# Minibinder variants against a putative pterin-4-alpha-carbinolamine dehydratase

The target is a putative pterin-4-alpha-carbinolamine dehydratase from bacteria, or possibly one domain of it. The binding site consists of an exposed strand edge and the face of the helix beside it.

Target sequence: MLLSSTELSEQLSRLNGWDVVEGELQKTYRLETFPEAIQFVHLVADLAESLDHHPNILIEYRNVTLTVSTHDEGGITEKDIMLAKGCEELV

Starting minibinder, 65 residues: GDDDDEEREFRVPVRIKDGDKEEEYDFVMRKKGNQIISILWYLIGDPDAEPYDDNDPEDEKKIKQ

Modelled complex:
């Protein structure tokens, strides 16, 4: 079920550094080193599998950009929020 | 272990960008229960390329590159 704009704004206010970019939730995590960025990707992949919901992952040296939406719904749902919240617990 | 005989394989596409150069890999993690058995990176579009082993220091340099 798509989040209303009010629900999305409330959830974004509780997330750290996640924004909506072109209809998707997005955050860039900046790790201290490239090995740490790779380790973060390991943890994100494991989380995504446990939630059966996968983000797009882009690595730029020690920056990891995660982008997620619920394509079947055409927008942002609670699944996307759950992934974002889980990612915040990995850092 | 206990009741963790099932091996599972997770595949996640990951893009790595360095300036104008971008490569896409399948990040493949194999687990048995909660134990990670292997992590390999397969370059998408080159089935003959040897996968990069995440625990090999020499391969780690290549991915970092």
């Amino acid at each position: 079920m798509l989040l209303s704009s009010t629900e999305l704004s409330e959830q974004l206010s509780r997330l750290n550094g996640w924004d909506v970019v072109e209809g998707e939730l997005q955050k860039t995590y900046r790790l201290e080193t490239f090995p740490e960025a790779i380790q973060f990707v390991h943890l994100v992949a494991d989380l995504a599998e446990s939630l059966d919901h996968h983000p797009n992952i882009l690595i730029e040296y020690r920056n990891v950009t995660l982008t997620v939406s619920t394509h079947d719904e055409g927008g942002i749902t609670e699944k996307d929020i759950m992934l974002a919240k889980g990612c915040e617990e990995l850092v | 272990g206990d009741d963790d005989d099932e091996e599972r394989e997770f595949r996640v596409p990951v893009r790595i960008k360095d300036g104008d150069k971008e490569e896409e890999y399948d990040f493949v993690m194999r687990k048995k229960g909660n134990q990670i058995i292997s992590i390999l990176w397969y370059l998408i579009g080159d089935p003959d390329a040897e996968p990069y082993d995440d625990n090999d220091p020499e391969d780690e340099k290549k991915i970092k590159q």

The target strand runs from Ile57 to Glu60, with Tyr61 in the loop that follows. The helix presents hydrophobic Phe34, Ile38, Val41 and Ala45, polar His42, and acidic Asp46 and Glu49. In the starting design, the binder's first strand pairs with the target strand through backbone hydrogen bonds from binder Arg15 and Lys17. Its second and third strands, a loop and a helix lie against the target helix.

All structures and binding effects described here are computed estimates, and confirming them would take experiments. Each mutant carries one replacement and is compared with the working design, which is the best variant up to that point.

Mutant 1. Adding V14Y to the binder should make binding much weaker. Binder Val14 lies in the first strand and rests against target Ile57 and Ile59, next to the backbone pairing. With tyrosine there, the binder can no longer be placed reliably on the target. The likely reason is that a space suited to a small hydrophobic side chain cannot take a large ring with a polar tip without the strands being pushed apart. Val14 stays.

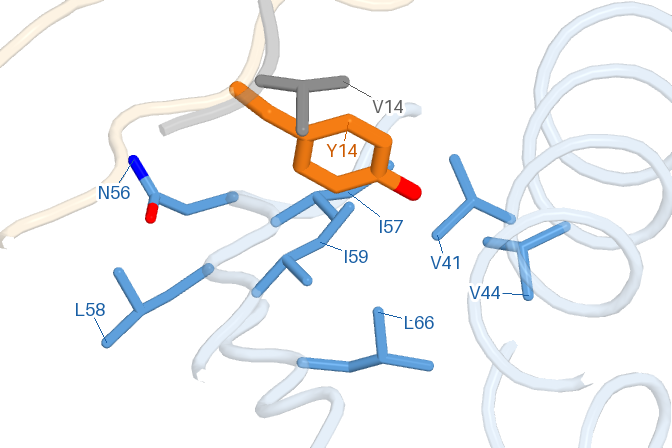
V14Y laid onto the earlier design's pose, with the old side chain in gray, the new one in orange and target residues, including Val41, Ile57 and Ile59, in blue. Only one of the repeated predictions is pictured each time, with dashes for its possible hydrogen bonds; a bond that most other predictions lack is treated as absent in the text.

Mutant 2. Carrying P13V, the binder is predicted to interact with the target far more weakly than the working design does. Binder Pro13, also in the first strand, only grazes target Ile57, yet the valine mutant has no dependable bound arrangement. So slight a contact does not explain the loss, although a change in the local shape of the strand is possible. Pro13 stays.

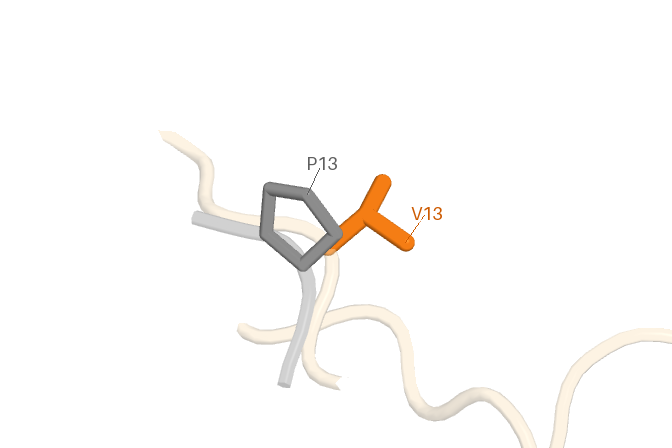
P13V laid onto the earlier design's pose, with no target residue near enough to be drawn.

Mutant 3. With the working design as the baseline, E60I raises predicted affinity for the target. Glu60, in the binder's helix, only brushes target Pro35, whereas isoleucine settles against target Phe34. Elsewhere, binder Lys64 gains contact with target Tyr61, and binder Met29 loses contact with target Asp46. This end of the target helix is hydrophobic, so it probably suits an aliphatic side chain better than a carboxylate. E60I is carried forward.

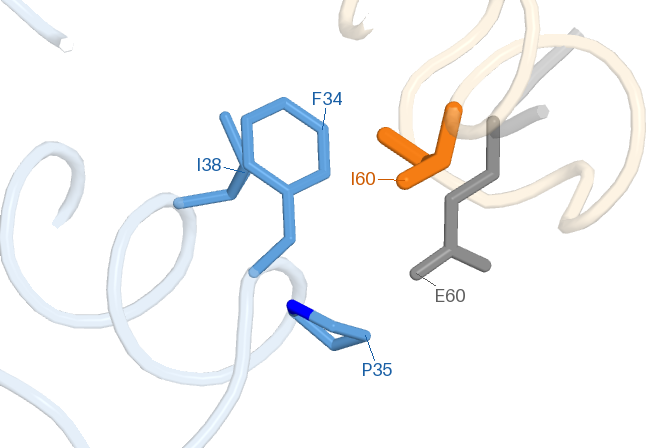
E60I beside target Phe34, Pro35 and Ile38.

Mutant 4. W41V leaves the binder's modelled hold on the target much looser than that of the working design. Binder Trp41 reaches from the third strand to cover target Ile38, while valine keeps no lasting contact with the target. Binder Phe27 also comes away from target Ala45, and a new hydrogen bond from binder Arg15 to target Asn56 does not compensate. The broad indole ring seems to fill space that valine is too short to reach. Trp41 is retained.

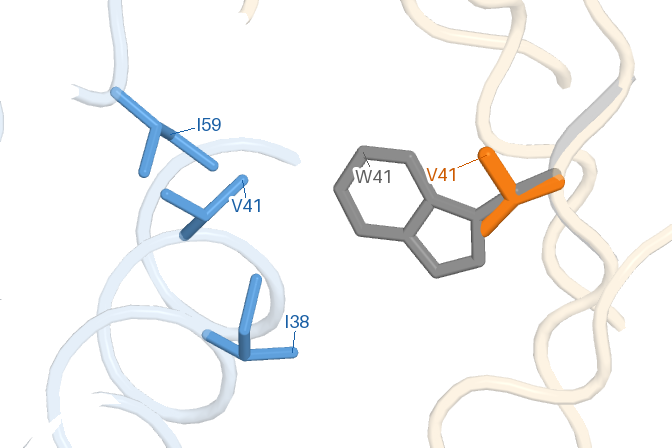
W41V with target Ile38, Val41 and Ile59.

Mutant 5. Adding M29L to the binder should make binding weaker. In the working design, Met29 of the second strand lies against target His42, and leucine hardly reaches that residue. Both side chains are hydrophobic, so the difference is probably one of shape: the long, flexible methionine can follow the histidine ring where the shorter, branched leucine cannot. Met29 stays.

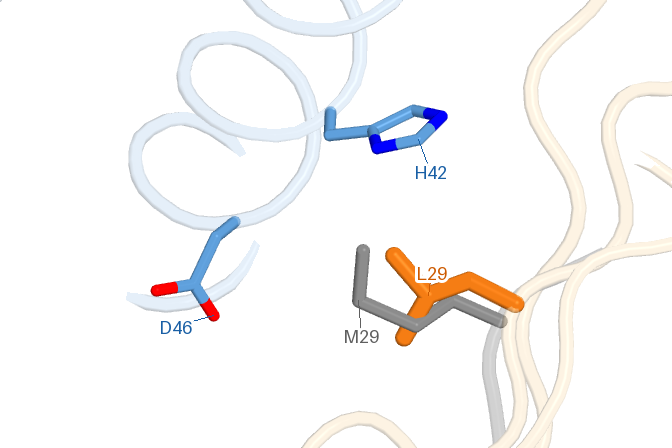
M29L near target His42 and Asp46.

Mutant 6. Carrying F27H, the binder forms an interaction with the target that is expected to match that of the working design. Binder Phe27, in the second strand, sits against target Val41, His42 and Ala45. Histidine stays against His42 and forms a hydrogen bond with it, but gives up the hydrophobic neighbors. The polar gain may roughly offset the lost packing. The replacement is not adopted.

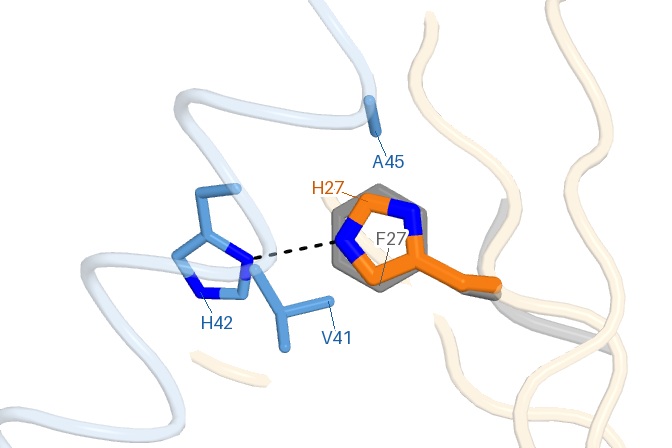
F27H facing target Val41, His42 and Ala45.

Mutant 7. Relative to the working design, F27L raises computed affinity for the target. Where the binder's phenylalanine presses on target Val41, His42 and Ala45, leucine touches them only lightly, so the contacts alone do not account for the gain. One possibility is that a smaller aliphatic side chain fits more easily between the binder's sheet and the target helix. F27L joins E60I in the working design.

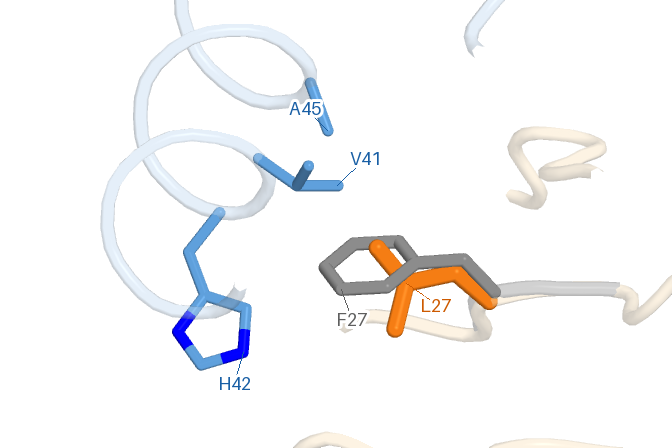
F27L facing target Val41, His42 and Ala45.

Mutant 8. D54L leaves the binder's predicted hold on the target about as it was. Asp54, in a binder loop, forms a hydrogen bond with target His42, and leucine exchanges this for packing against target Ile38. Binder Leu27, Met29 and Trp41 also gain contact with target Ala45, Asp46 and Val41, respectively. The added packing appears only to balance the lost hydrogen bond, and Asp54 stays.

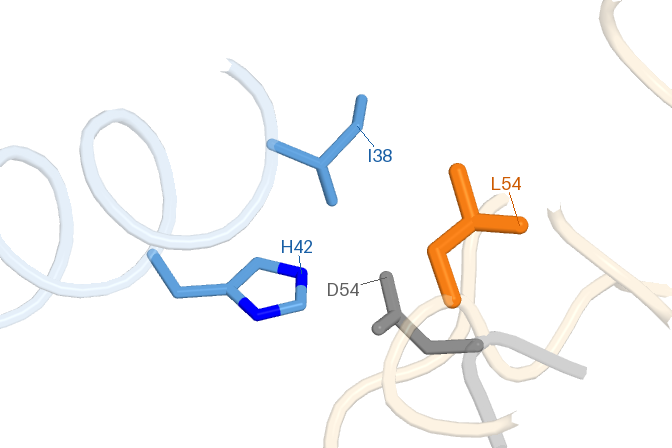
D54L with target Ile38 and His42.

Mutant 9. Adding K17S to the binder should make little difference to binding. Binder Lys17, in the first strand, makes a backbone hydrogen bond with target Ile59 and lies along target Glu60. Serine keeps the backbone bond and drops the Glu60 contact. This suggests that the position contributes mainly through its backbone, even with an acidic target residue beside the lysine. The working design keeps Lys17.

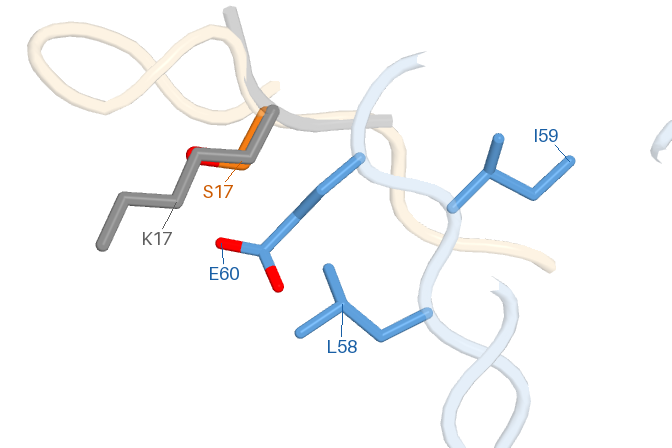
K17S alongside target Leu58, Ile59 and Glu60.

Mutant 10. Carrying K31R, the binder is predicted to engage the target about as strongly as the working design does. Lys31, in the binder's second strand, leans on target Asp46 and forms a salt bridge with it. Arginine preserves the salt bridge without the close packing. Either positive group seems able to serve this acidic part of the helix, and Lys31 remains.

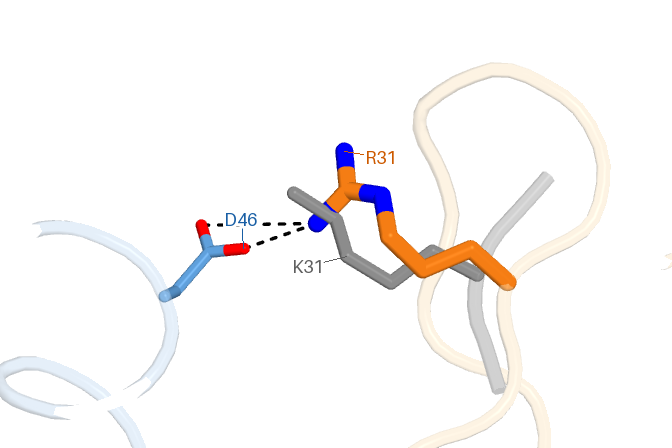
K31R opposite target Asp46.

Mutant 11. Compared with the working design, K64R keeps modelled affinity near baseline. Lys64, in the binder's helix, lies against target Phe34 and Tyr61, and arginine does the same. Both have a long chain ending in a positive charge, a combination that sits well against aromatic rings and probably makes them interchangeable here. Lys64 stays.

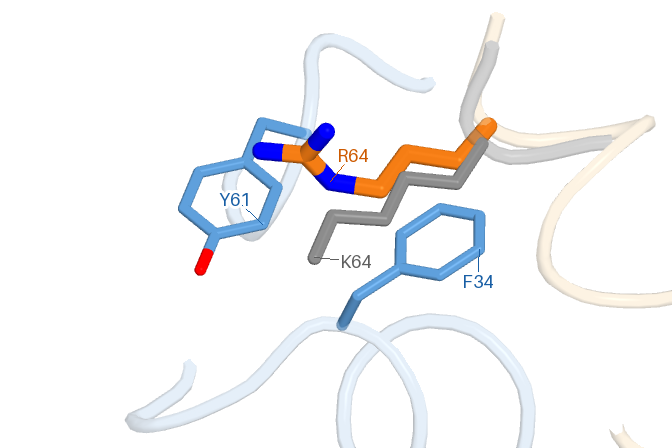
K64R with target Phe34 and Tyr61.

Mutant 12. P13Y leaves the binder's expected hold on the target essentially unchanged. Binder Pro13 grazes target Ile57, and tyrosine makes similarly faint contact with target Asn56 and Ile57. Proline is therefore not required in this design, and bulk alone is unlikely to explain the valine result in mutant 2. Valine's branching close to the backbone might matter, but the contacts do not settle the question. Pro13 is kept.

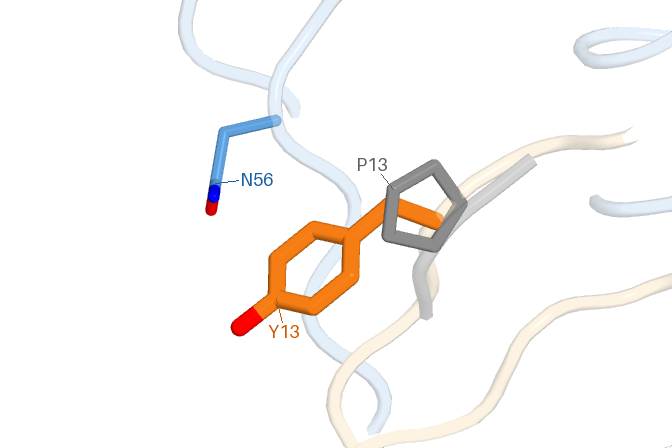
P13Y near target Asn56.

Mutant 13. Adding I39Y to the binder should leave binding much the same. Binder Ile39, in the third strand, rests on target His42, as does the tyrosine. New contacts appear from binder Met29 to target Ala45, binder Ile36 to target Asp46 and binder Asp54 to target Ile38, with no net predicted benefit. Either an aliphatic or an aromatic group apparently covers the histidine well enough. Ile39 stays.

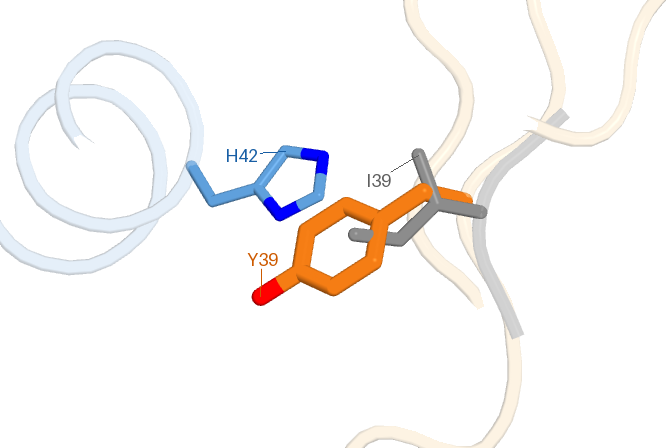
I39Y beside target His42.

Mutant 14. Carrying I60L, the binder forms an interaction with the target that is computed to be stronger than that of the working design. Isoleucine and leucine both meet target Phe34 from the binder's helix, and in the mutant binder Asp54 also packs against target Ile38. That contact appears in mutant 13 too, so it is unlikely to be the whole explanation. Leucine generally suits a helix better than isoleucine and may also fit the phenyl ring more closely. Leu60 is carried forward with Leu27.

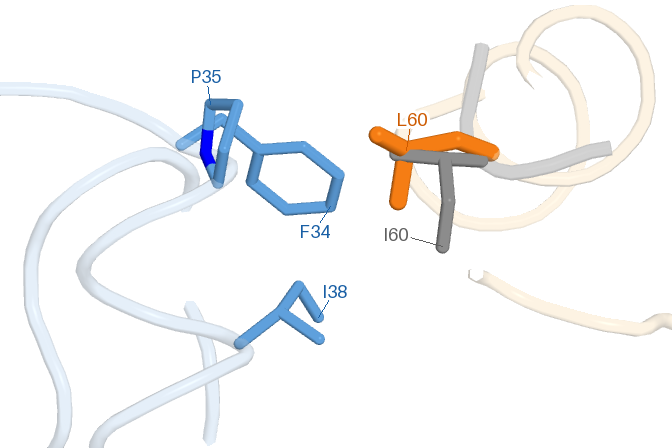
I60L beside target Phe34, Pro35 and Ile38.

Mutant 15. With the updated working design as the baseline, D54L keeps predicted affinity about level. Binder Asp54 now both touches target Ile38 and hydrogen-bonds to target His42, and leucine retains only the Ile38 contact. Binder Val14 and Trp41 gain contact with target Val41, and binder Leu27 with target Ala45, while binder Lys64 leaves target Tyr61. As in mutant 8, the gains and losses seem to cancel. Asp54 stays.

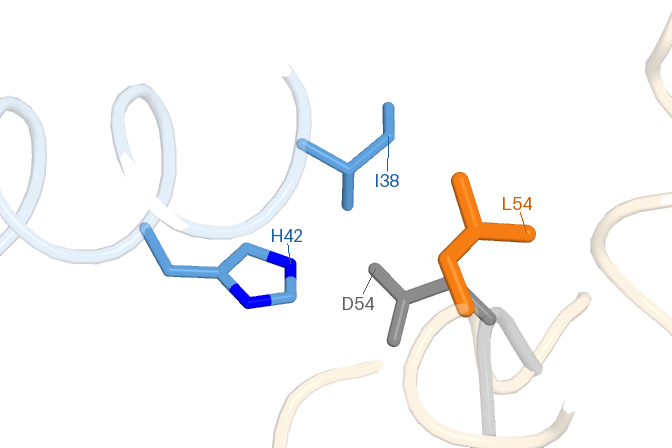
D54L next to target Ile38 and His42.

Mutant 16. I63F leaves the binder's modelled hold on the target looser than that of the working design. Ile63, in the binder's helix, only skims target Phe34 and Ile38, whereas phenylalanine packs directly against Phe34. That contact looks favorable and does not explain the loss. The larger ring may crowd a patch already occupied by binder Leu60 and Lys64, or disturb the seating of the binder's helix. Ile63 is retained.

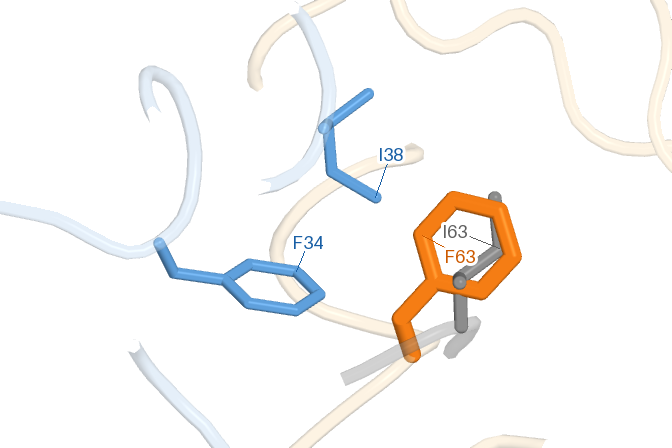
I63F with target Phe34 and Ile38.

Mutant 17. Adding D18Y to the binder should make binding weaker. Neither Asp18, in the binder's first strand, nor the tyrosine that replaces it makes a persistent contact with the target, so the contacts offer no explanation. The effect may be indirect, perhaps through the shape of the chain just past the strand pairing at binder Lys17. Asp18 stays.

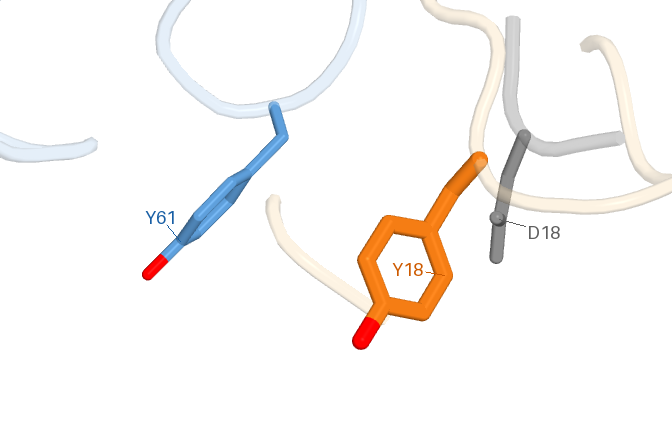
D18Y near target Tyr61.

Mutant 18. Carrying F10Y, the binder is expected to bind about as well as the working design. Binder Phe10, in the first strand, lies across target Ala45, Asp46 and Glu49, while tyrosine keeps only the Glu49 contact. This end of the site is polar and probably accommodates a hydroxyl group at little cost. The working design keeps Phe10.

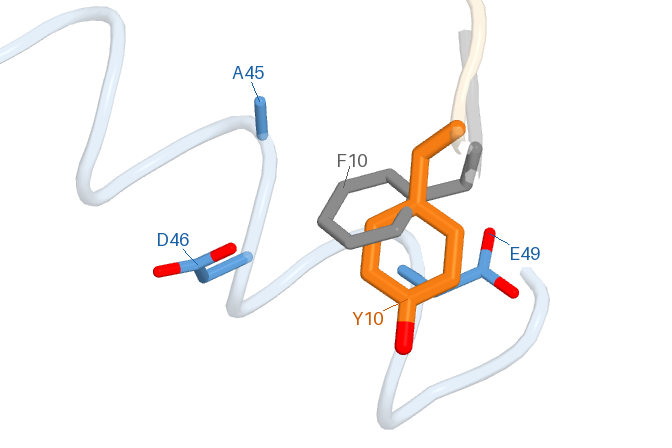
F10Y with target Ala45, Asp46 and Glu49.

Mutant 19. Against the working design, D54H lowers predicted affinity for the target. Binder Asp54 packs against target Ile38 and hydrogen-bonds to target His42, whereas histidine simply rests on His42. Binder Val14 gains contact with target Val41, and target His42 gains packing from binder Leu27 and a hydrogen bond from binder Trp41, but these do not make up the difference. Leucine also gives up the loop's hydrogen bond and is tolerated, so the cost may come from losing that bond and the Ile38 contact together. Asp54 stays.

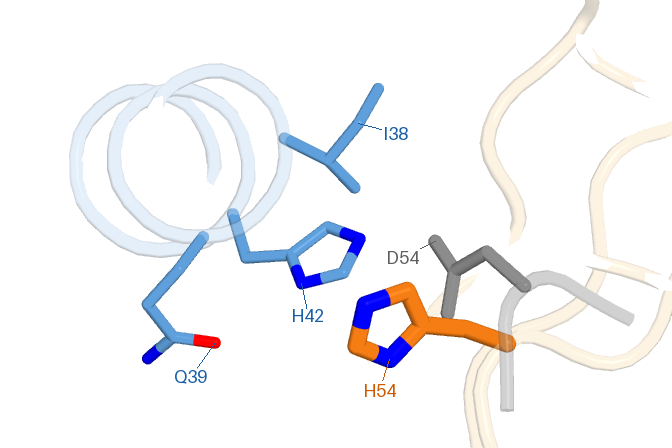
D54H with target Ile38, Gln39 and His42.

The best design of the series is mutant 14, which differs from the start by F27L and E60L. It is predicted to bind far better than the starting design, and its interface is modelled with confidence.

Final sequence: GDDDDEEREFRVPVRIKDGDKEEEYDLVMRKKGNQIISILWYLIGDPDAEPYDDNDPEDLKKIKQ

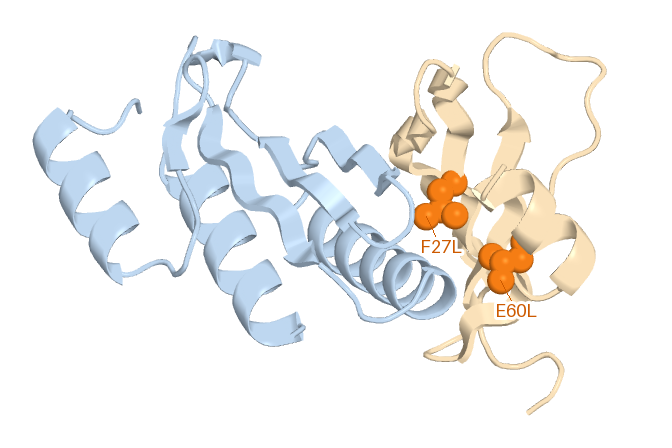
The whole final complex, with the target in pale blue, the binder in pale orange and the side chains that differ from the start, Leu27 and Leu60, as orange spheres.

The predictions favor a binder that pairs with the target's strand edge and covers the adjacent helix with well-fitted, mostly hydrophobic side chains. Binder Arg15 and Lys17 supply the backbone hydrogen bonds to the target strand at Ile57 and Ile59, and position 17 accepts serine as well as lysine. Beside them, binder Val14 and Ile16 cover the target's isoleucines, with a small side chain preferred at 14.

On the target helix, the predictions favor a large aromatic group at binder position 41 over target Ile38. Against target Phe34 they favor an aliphatic group at binder position 60, where leucine outranks isoleucine and isoleucine outranks glutamate. Around target His42, the binder does best with leucine at 27 and methionine at 29, and it accepts isoleucine or tyrosine at 39 and aspartate or leucine at 54. Lysine and arginine serve equally at binder position 31, facing target Asp46, and at 64, facing target Phe34 and Tyr61. Either phenylalanine or tyrosine suits binder position 10 near target Glu49.

The replacements to avoid most are V14Y, P13V and W41V, each of which brings a large predicted loss. M29L, I63F, D18Y and D54H are also disfavored. In these predictions, extra contact is an unreliable guide: phenylalanine touches the target more than leucine at binder position 27 and more than isoleucine at 63, yet the smaller side chain is favored in both places.